Substitutions in a nanobody against an Azospirillum helix-turn-helix protein

The target was a helix-turn-helix domain-containing protein from Azospirillum, or possibly one domain of it. Its site was a largely helical surface with adjoining loops.

Target sequence: MGDSANGRGGKPHGEALADDMLEGAEQIGAFMGLKPRQVYHLQDKLPVFQIGAKLFARKSTIVRWIAEQEGRAAQ

Starting nanobody (VHH) sequence: QVQLVESGGGLVRTGGSLRLSCAASGSDSIFLFAKWYRQAPGLQREWIATINRVGENKYASSVEGRFTGSRENEETVYLYLNNLEPEDTAVYYCEVSDLVTQKHYWGQGTQVTVSS

The two are predicted to dock like this:
Amino acid sequence: MGDSANGRGGKPHGEALADDMLEGAEQIGAFMGLKPRQVYHLQDKLPVFQIGAKLFARKSTIVRWIAEQEGRAAQ
Amino acid sequence: QVQLVESGGGLVRTGGSLRLSCAASGSDSIFLFAKWYRQAPGLQREWIATINRVGENKYASSVEGRFTGSRENEETVYLYLNNLEPEDTAVYYCEVSDLVTQKHYWGQGTQVTVSS
Repeated sequence: MGDSANGRGGKPHGEALADDMLEGAEQIGAFMGLKPRQVYHLQDKLPVFQIGAKLFARKSTIVRWIAEQEGRAAQ
Repeated sequence: QVQLVESGGGLVRTGGSLRLSCAASGSDSIFLFAKWYRQAPGLQREWIATINRVGENKYASSVEGRFTGSRENEETVYLYLNNLEPEDTAVYYCEVSDLVTQKHYWGQGTQVTVSS
């Protein structure tokens, strides 16, 4: 699993956690171009987590995860 | 199940523009990212662009600033080719990583020919 996962340099800024968080399938879907039902259907394949009945994800985590998938398919 | 078709190639003069498209067919296709490659006659295939679902696109230095990728919808991505030069003549291919099947698919290519 040797993707060049990269601790991207830029550390979270002062607006960090609240602005980075996607709350619910609608926000996650809007960020990724997916419908809310697709987010639920694919949640075991996406970097999302659940607190209570609601899904959450961080924008930065999704971006990093996608880059890792792109690196694994490098050819 | 998933079939990719590139289109939009053609004959264009130097300085011209084209829009290539890569469309997946299949009831459940959802790409995670698409990569564009090209292969000129007698040369090896080269990567030129990667487009992903969140817009974190990347480009080879040979095309950066001239080519732009975008995602149209769940099954279609575009590659806009601007300020074309004869050296851009090649067959252009897309590769898609599909989120649902977790597999990679290739199209059969579309020819771009740039004349002076």

All structures and binding outcomes here came from computation, and none was measured. Residues are numbered sequentially along each chain, without an antibody numbering scheme.

In the starting model, the binder's CDR1 and CDR2 loops lay along the target helix bearing Trp65, Ile66, Gln69 and Glu70. CDR2 also reached target Phe31 through Leu34, while CDR3 met target Leu42, Lys45, Leu46 and Ala73. Each candidate was made from, and compared with, the best design so far, and only improvements were carried forward.

1. For Thr50Ile + Asn52Asp, the predicted verdict was a roughly equivalent binder, so the starting design stayed. In CDR2, Ile50 rested against target Glu70 as threonine had. Asp52 still met target Ile66, but replaced a hydrogen bond to Glu70 with a nearby like charge. Contacts elsewhere with target Gln38 and Ile66 also disappeared. The contacts did not explain why these losses cost so little.

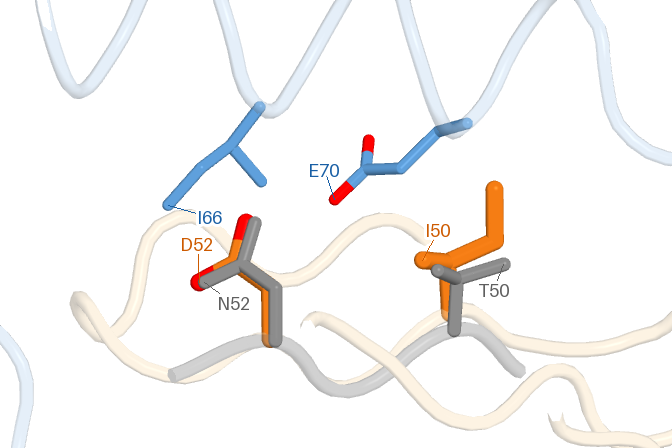
Thr50Ile + Asn52Asp beside target Ile66 and Glu70, with old side chains in gray, new ones in orange and target residues in blue. Throughout, dashed lines are the polar contacts of just the one model drawn; the text counts only contacts that most of the models share.

2. Ile30Ser + Asn52Tyr sent predicted affinity down. Binder Ile30 had touched target Gln38, and binder Asn52 had engaged target Ile66 and Glu70, but the candidate could not be placed reliably on the target. Tyrosine may have been too bulky there, although neither substitution could be blamed alone.

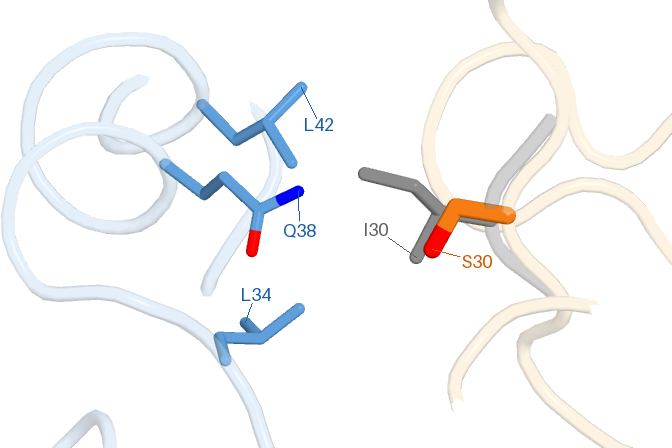
Ile30Ser near target Leu34, Gln38 and Leu42, with the candidate overlaid on the earlier design's pose.

3. With Glu95Leu, modelled binding came out stronger, and this became the best design so far. The CDR3 glutamate had only grazed target Ala73, and leucine only grazed Ala73 and Ala74. Binder Ile30 and Glu74 meanwhile lost contact with target Gln38. These contacts did not account for the gain, though removing a negative charge at the interface edge may have helped.

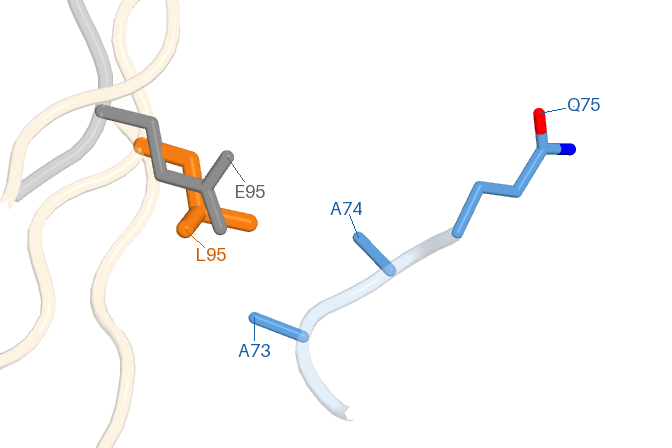
Glu95Leu beside target Ala73, Ala74 and Gln75.

4. Once Leu32Pro was in the sequence, computed affinity was far lower. The CDR1 leucine had nestled against target Trp65, Ile66 and Gln69, whereas proline scarcely reached Ile66. Binder Leu99 also traded target Leu42 and Leu46 for Trp65. Proline probably removed useful hydrophobic coverage, and its constrained backbone may have reshaped the loop.

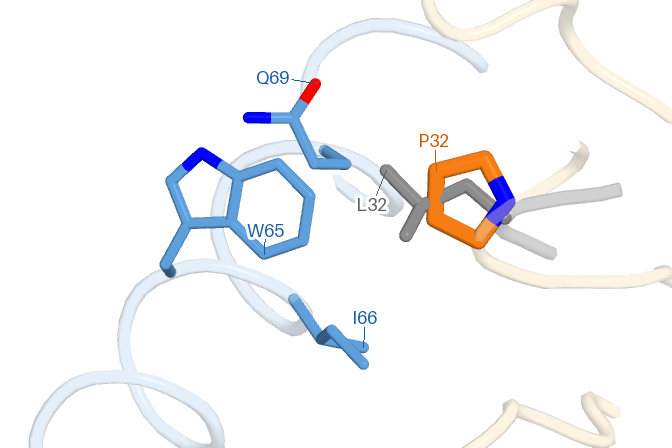
Leu32Pro facing target Trp65, Ile66 and Gln69.

5. In the presence of Leu32Ile + Leu99Ile, predicted binding appeared diminished. Both positions kept their target partners: Trp65, Ile66 and Gln69 for the first, Leu42 and Leu46 for the second. Elsewhere, contacts with target Gln38 formed, while hydrogen bonds to target Lys45 and Ala73 were lost. Isoleucine branches closer to the backbone than leucine, which may have disturbed the fit at either position.

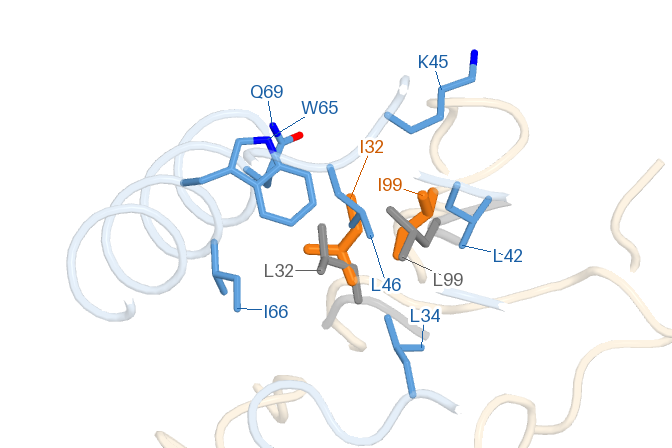
Leu32Ile + Leu99Ile among target residues including Leu42, Leu46, Trp65 and Ile66.

6. When the binder carried Arg53Tyr, its expected affinity fell sharply. The CDR2 arginine had hydrogen-bonded to the backbone of target Met32 and Gly33 and leaned on Met32 and Leu34. Tyrosine lay against Met32 and Gly33 without those bonds, and binder Glu56 lost target Val63. A broad, rigid ring may have fitted poorly where this target helix gives way to a loop.

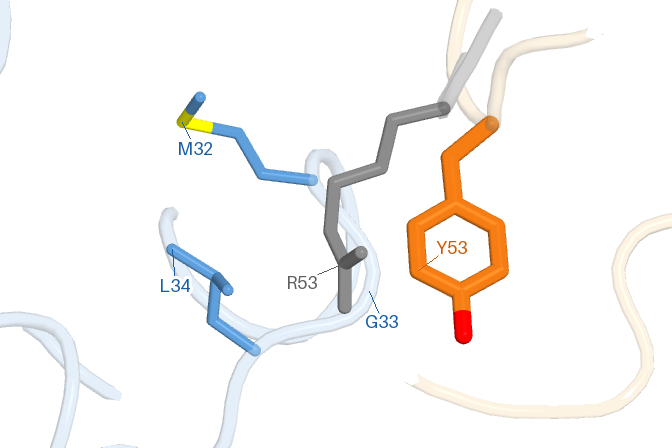
Arg53Tyr beside target Met32, Gly33 and Leu34.

7. The Val54Leu candidate was predicted to be an improved binder, and the substitution was kept alongside Glu95Leu. In CDR2, valine had contacted target Phe31 and Ile66. Leucine held both and reached Val63, while binder Leu99 gained target Trp65. The extra carbon probably filled this hydrophobic patch more completely.

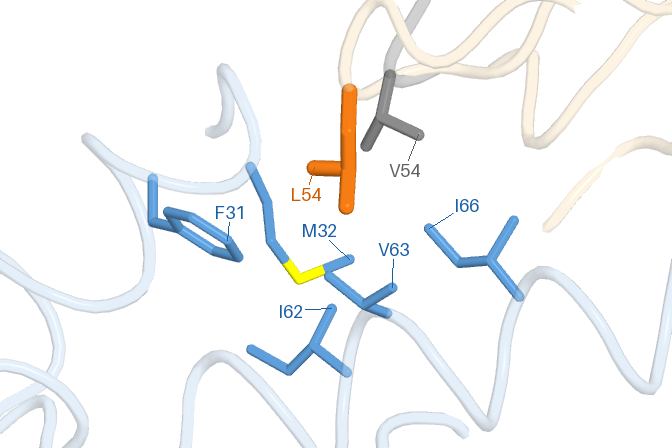
Val54Leu among target Phe31, Met32, Ile62, Val63 and Ile66.

8. Asn52Ser sent computed affinity steeply down. Serine preserved the hydrogen bond to target Glu70 but no longer touched Ile66. The salt bridge from binder Lys58 to target Glu70 also vanished, as did binder Leu99's contact with target Trp65. A hydrogen bond alone was apparently insufficient without asparagine's added reach.

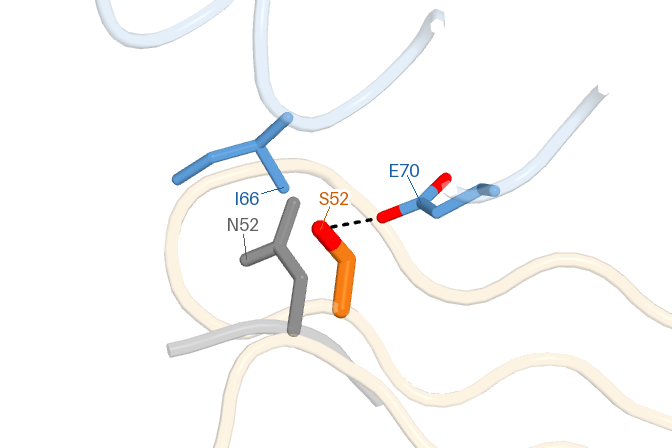
Asn52Ser beside target Ile66 and Glu70.

9. With Asn52Leu, modelled binding came out far weaker than for the best design so far. No trustworthy complex emerged, so the new contacts were unknown. Leucine resembles asparagine in size, but its side chain cannot hydrogen-bond to target Glu70. Together with the serine result, this suggested that the position needed both polarity and a suitable length.

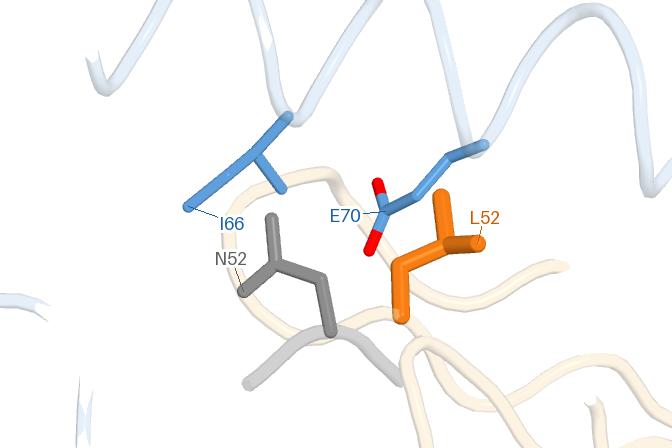
Asn52Leu shown with target Ile66 and Glu70.

10. Once Arg53Ile + Val100Pro was in the sequence, predicted affinity was higher, and both substitutions joined the best design so far. Ile53 sat against target Met32, giving up arginine's hydrogen bonds. In CDR3, Pro100 retained the backbone hydrogen bond to target Lys45 and added contact with Leu42. Compact hydrophobic packing or a stiffer loop could have helped, but the credit could not be divided. Arginine's bonds were evidently dispensable in this combination.

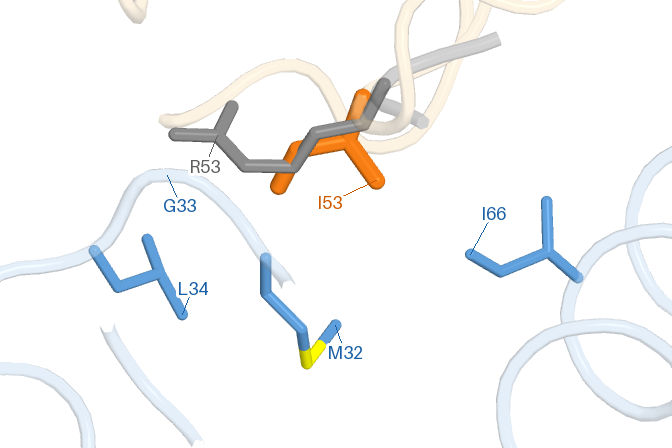
Arg53Ile near target Met32, Gly33, Leu34 and Ile66.

11. In the presence of His104Met, modelled binding appeared essentially unaffected, and histidine stayed. Either side chain reached target Ala73 from CDR3, while binder Lys35 replaced Leu95 as another neighbour of that alanine. This contact seemed to depend little on histidine's particular chemistry.

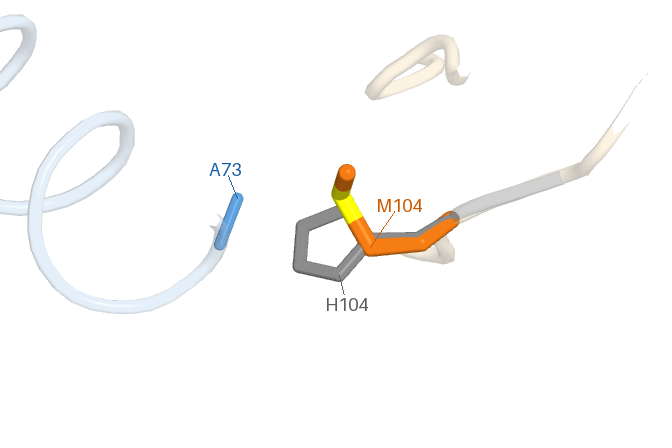
His104Met beside target Ala73.

12. When the binder carried Leu54Phe, its expected affinity dropped greatly. In the best design so far, leucine touched target Phe31, Met32, Val63 and Ile66. Phenylalanine lost Met32, and binder Asn52 lost target Ile66. Although hydrophobic, the ring was probably too large to fit without disturbing its neighbours.

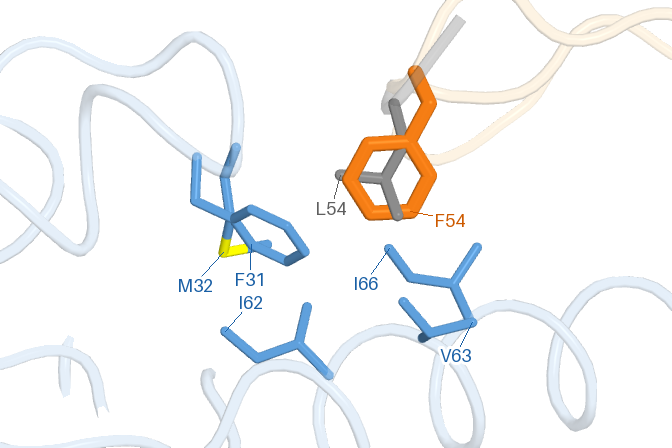
Leu54Phe among target Phe31, Met32, Ile62, Val63 and Ile66.

13. For Phe33Met, the predicted verdict was an impaired binder. The CDR1 phenylalanine had spanned target Gln69, Glu70 and Ala73, and methionine let go of Gln69. Binder Leu99 regained target Trp65, apparently without compensating. The flat ring probably covered this helix face better than a flexible chain could.

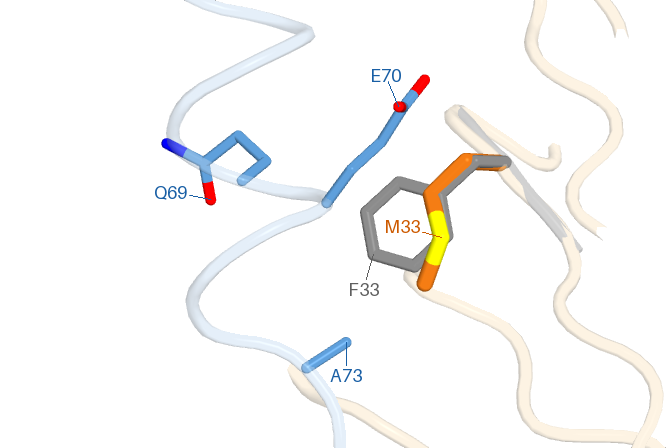
Phe33Met facing target Gln69, Glu70 and Ala73.

14. Lys35Tyr moved computed affinity down. Tyrosine kept this CDR1 position's hydrogen bond to the backbone of target Glu70 and added contact with Ala73 and Ala74. However, binder Thr50 lost target Glu70, and binder Leu95 lost target Ala73. Displacing neighbours, or removing a positive charge near the glutamate, may have outweighed the added packing.

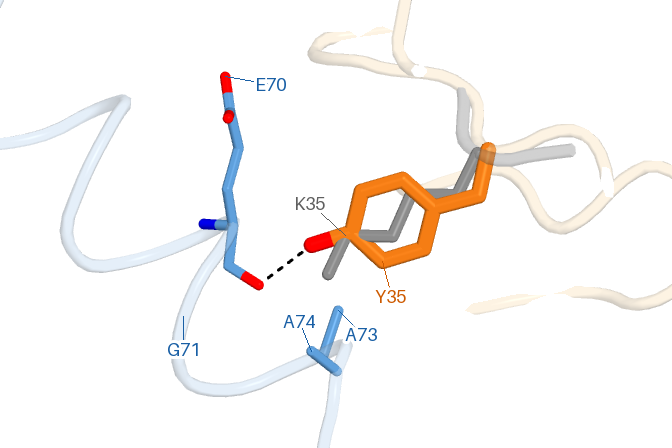
Lys35Tyr near target Glu70, Gly71, Ala73 and Ala74.

15. With Leu54Asn, predicted binding came out much weaker. Asparagine retained target Ile66 but lost Phe31, Met32 and Val63. A polar amide pays a price for leaving water, and this hydrophobic patch probably offered little in return.

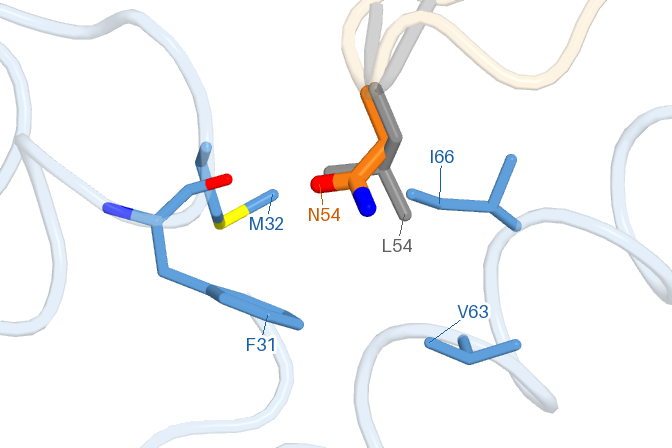
Leu54Asn among target Phe31, Met32, Val63 and Ile66.

16. Once Leu95Arg + Pro100Glu was in the sequence, modelled affinity was lower. Arg95 exchanged packing against target Ala73 for a hydrogen bond to its backbone, and binder His104 lost that alanine. Glu100 kept proline's contacts with target Leu42 and Lys45 and added a hydrogen bond to His41. The new bonds may not have repaid the cost of partly burying charges or loosening the loop, though either substitution could have been responsible.

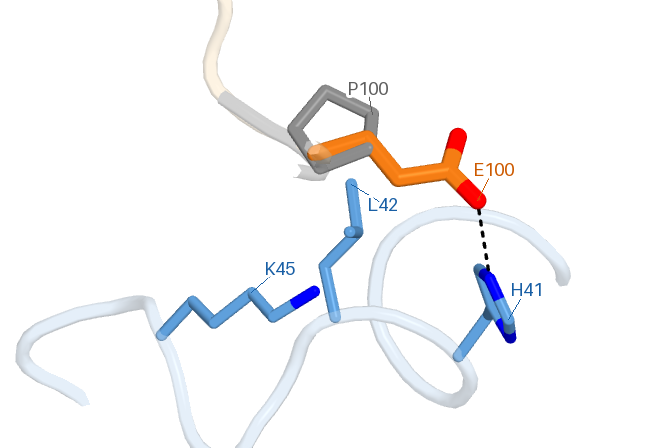
Pro100Glu beside target His41, Leu42 and Lys45.

17. In the presence of Leu99Lys, predicted binding appeared greatly diminished. The CDR3 leucine had rested on target Leu42 and Leu46, and the candidate had no dependable placement. A charged amine was presumably a poor partner for those nonpolar side chains.

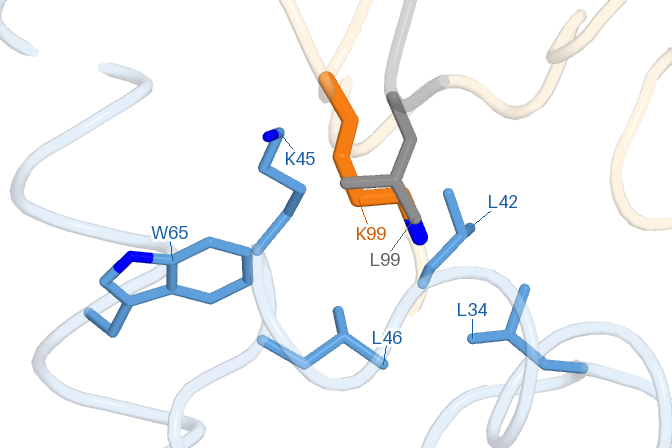
Leu99Lys shown with target Leu34, Leu42, Lys45, Leu46 and Trp65.

18. When the binder carried Leu54Tyr, its expected affinity fell steeply. Tyrosine held target Val63 and Ile66 but lost Phe31 and Met32. As with phenylalanine, binder Asn52 lost target Ile66, supporting the inference that aromatic rings crowded this spot.

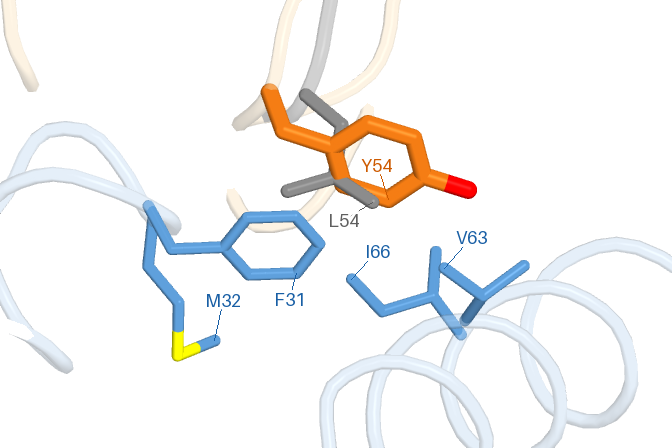
Leu54Tyr among target Phe31, Met32, Val63 and Ile66.

19. The Leu99Arg candidate was predicted to be a severely impaired binder. The model was too uncertain to show what replaced leucine's contacts with target Leu42 and Leu46. Like lysine, arginine brought a long, positive side chain to a hydrophobic patch beside target Lys45, a likely mismatch.

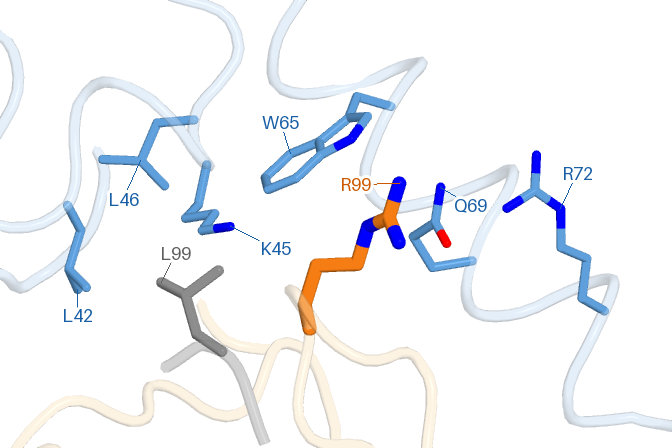
Leu99Arg shown with target residues including Leu42, Lys45, Leu46 and Trp65.

The best design overall was candidate 10, carrying Arg53Ile + Val54Leu + Glu95Leu + Val100Pro. Its interface was modelled with confidence, and its predicted binding was far better than that of the starting nanobody.

Final sequence: QVQLVESGGGLVRTGGSLRLSCAASGSDSIFLFAKWYRQAPGLQREWIATINILGENKYASSVEGRFTGSRENEETVYLYLNNLEPEDTAVYYCLVSDLPTQKHYWGQGTQVTVSS

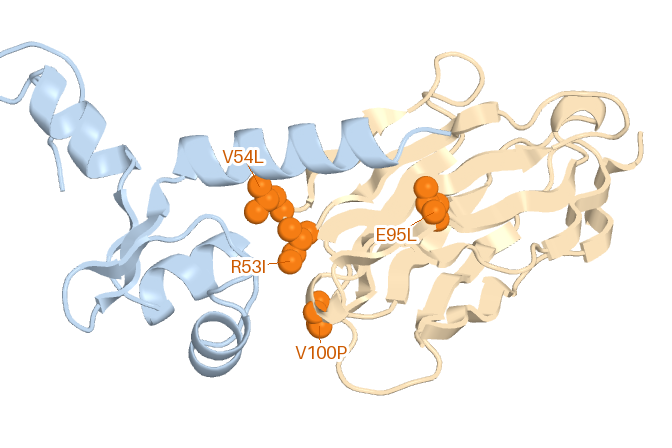
The whole final complex, with the target in pale blue, the binder in pale orange and side chains that differ from the start as orange spheres.

Against this target, the predictions favored hydrophobic side chains of closely matched shape. Leucine at binder position 54 suited the patch of target Phe31, Met32, Val63 and Ile66 better than valine, and much better than aromatic rings or asparagine. Binder Leu32 and Phe33 covered the target helix from Trp65 to Ala73, and binder Leu99 covered target Leu42 and Leu46. Leucine was preferred to glutamate at binder position 95, while Ile53 and Pro100 were favored as a pair.

Around target Glu70, the predictions favored polar partners: binder Asn52 and Lys35 for hydrogen bonds, with Lys58 supplying a salt bridge. Binder position 104 tolerated methionine, and Asp52 was tolerated alongside Ile50. The binder substitutions to avoid, by the same predictions, were above all proline at 32, serine or leucine at 52, tyrosine at 53, an aromatic ring or asparagine at 54, and a positive charge at 99.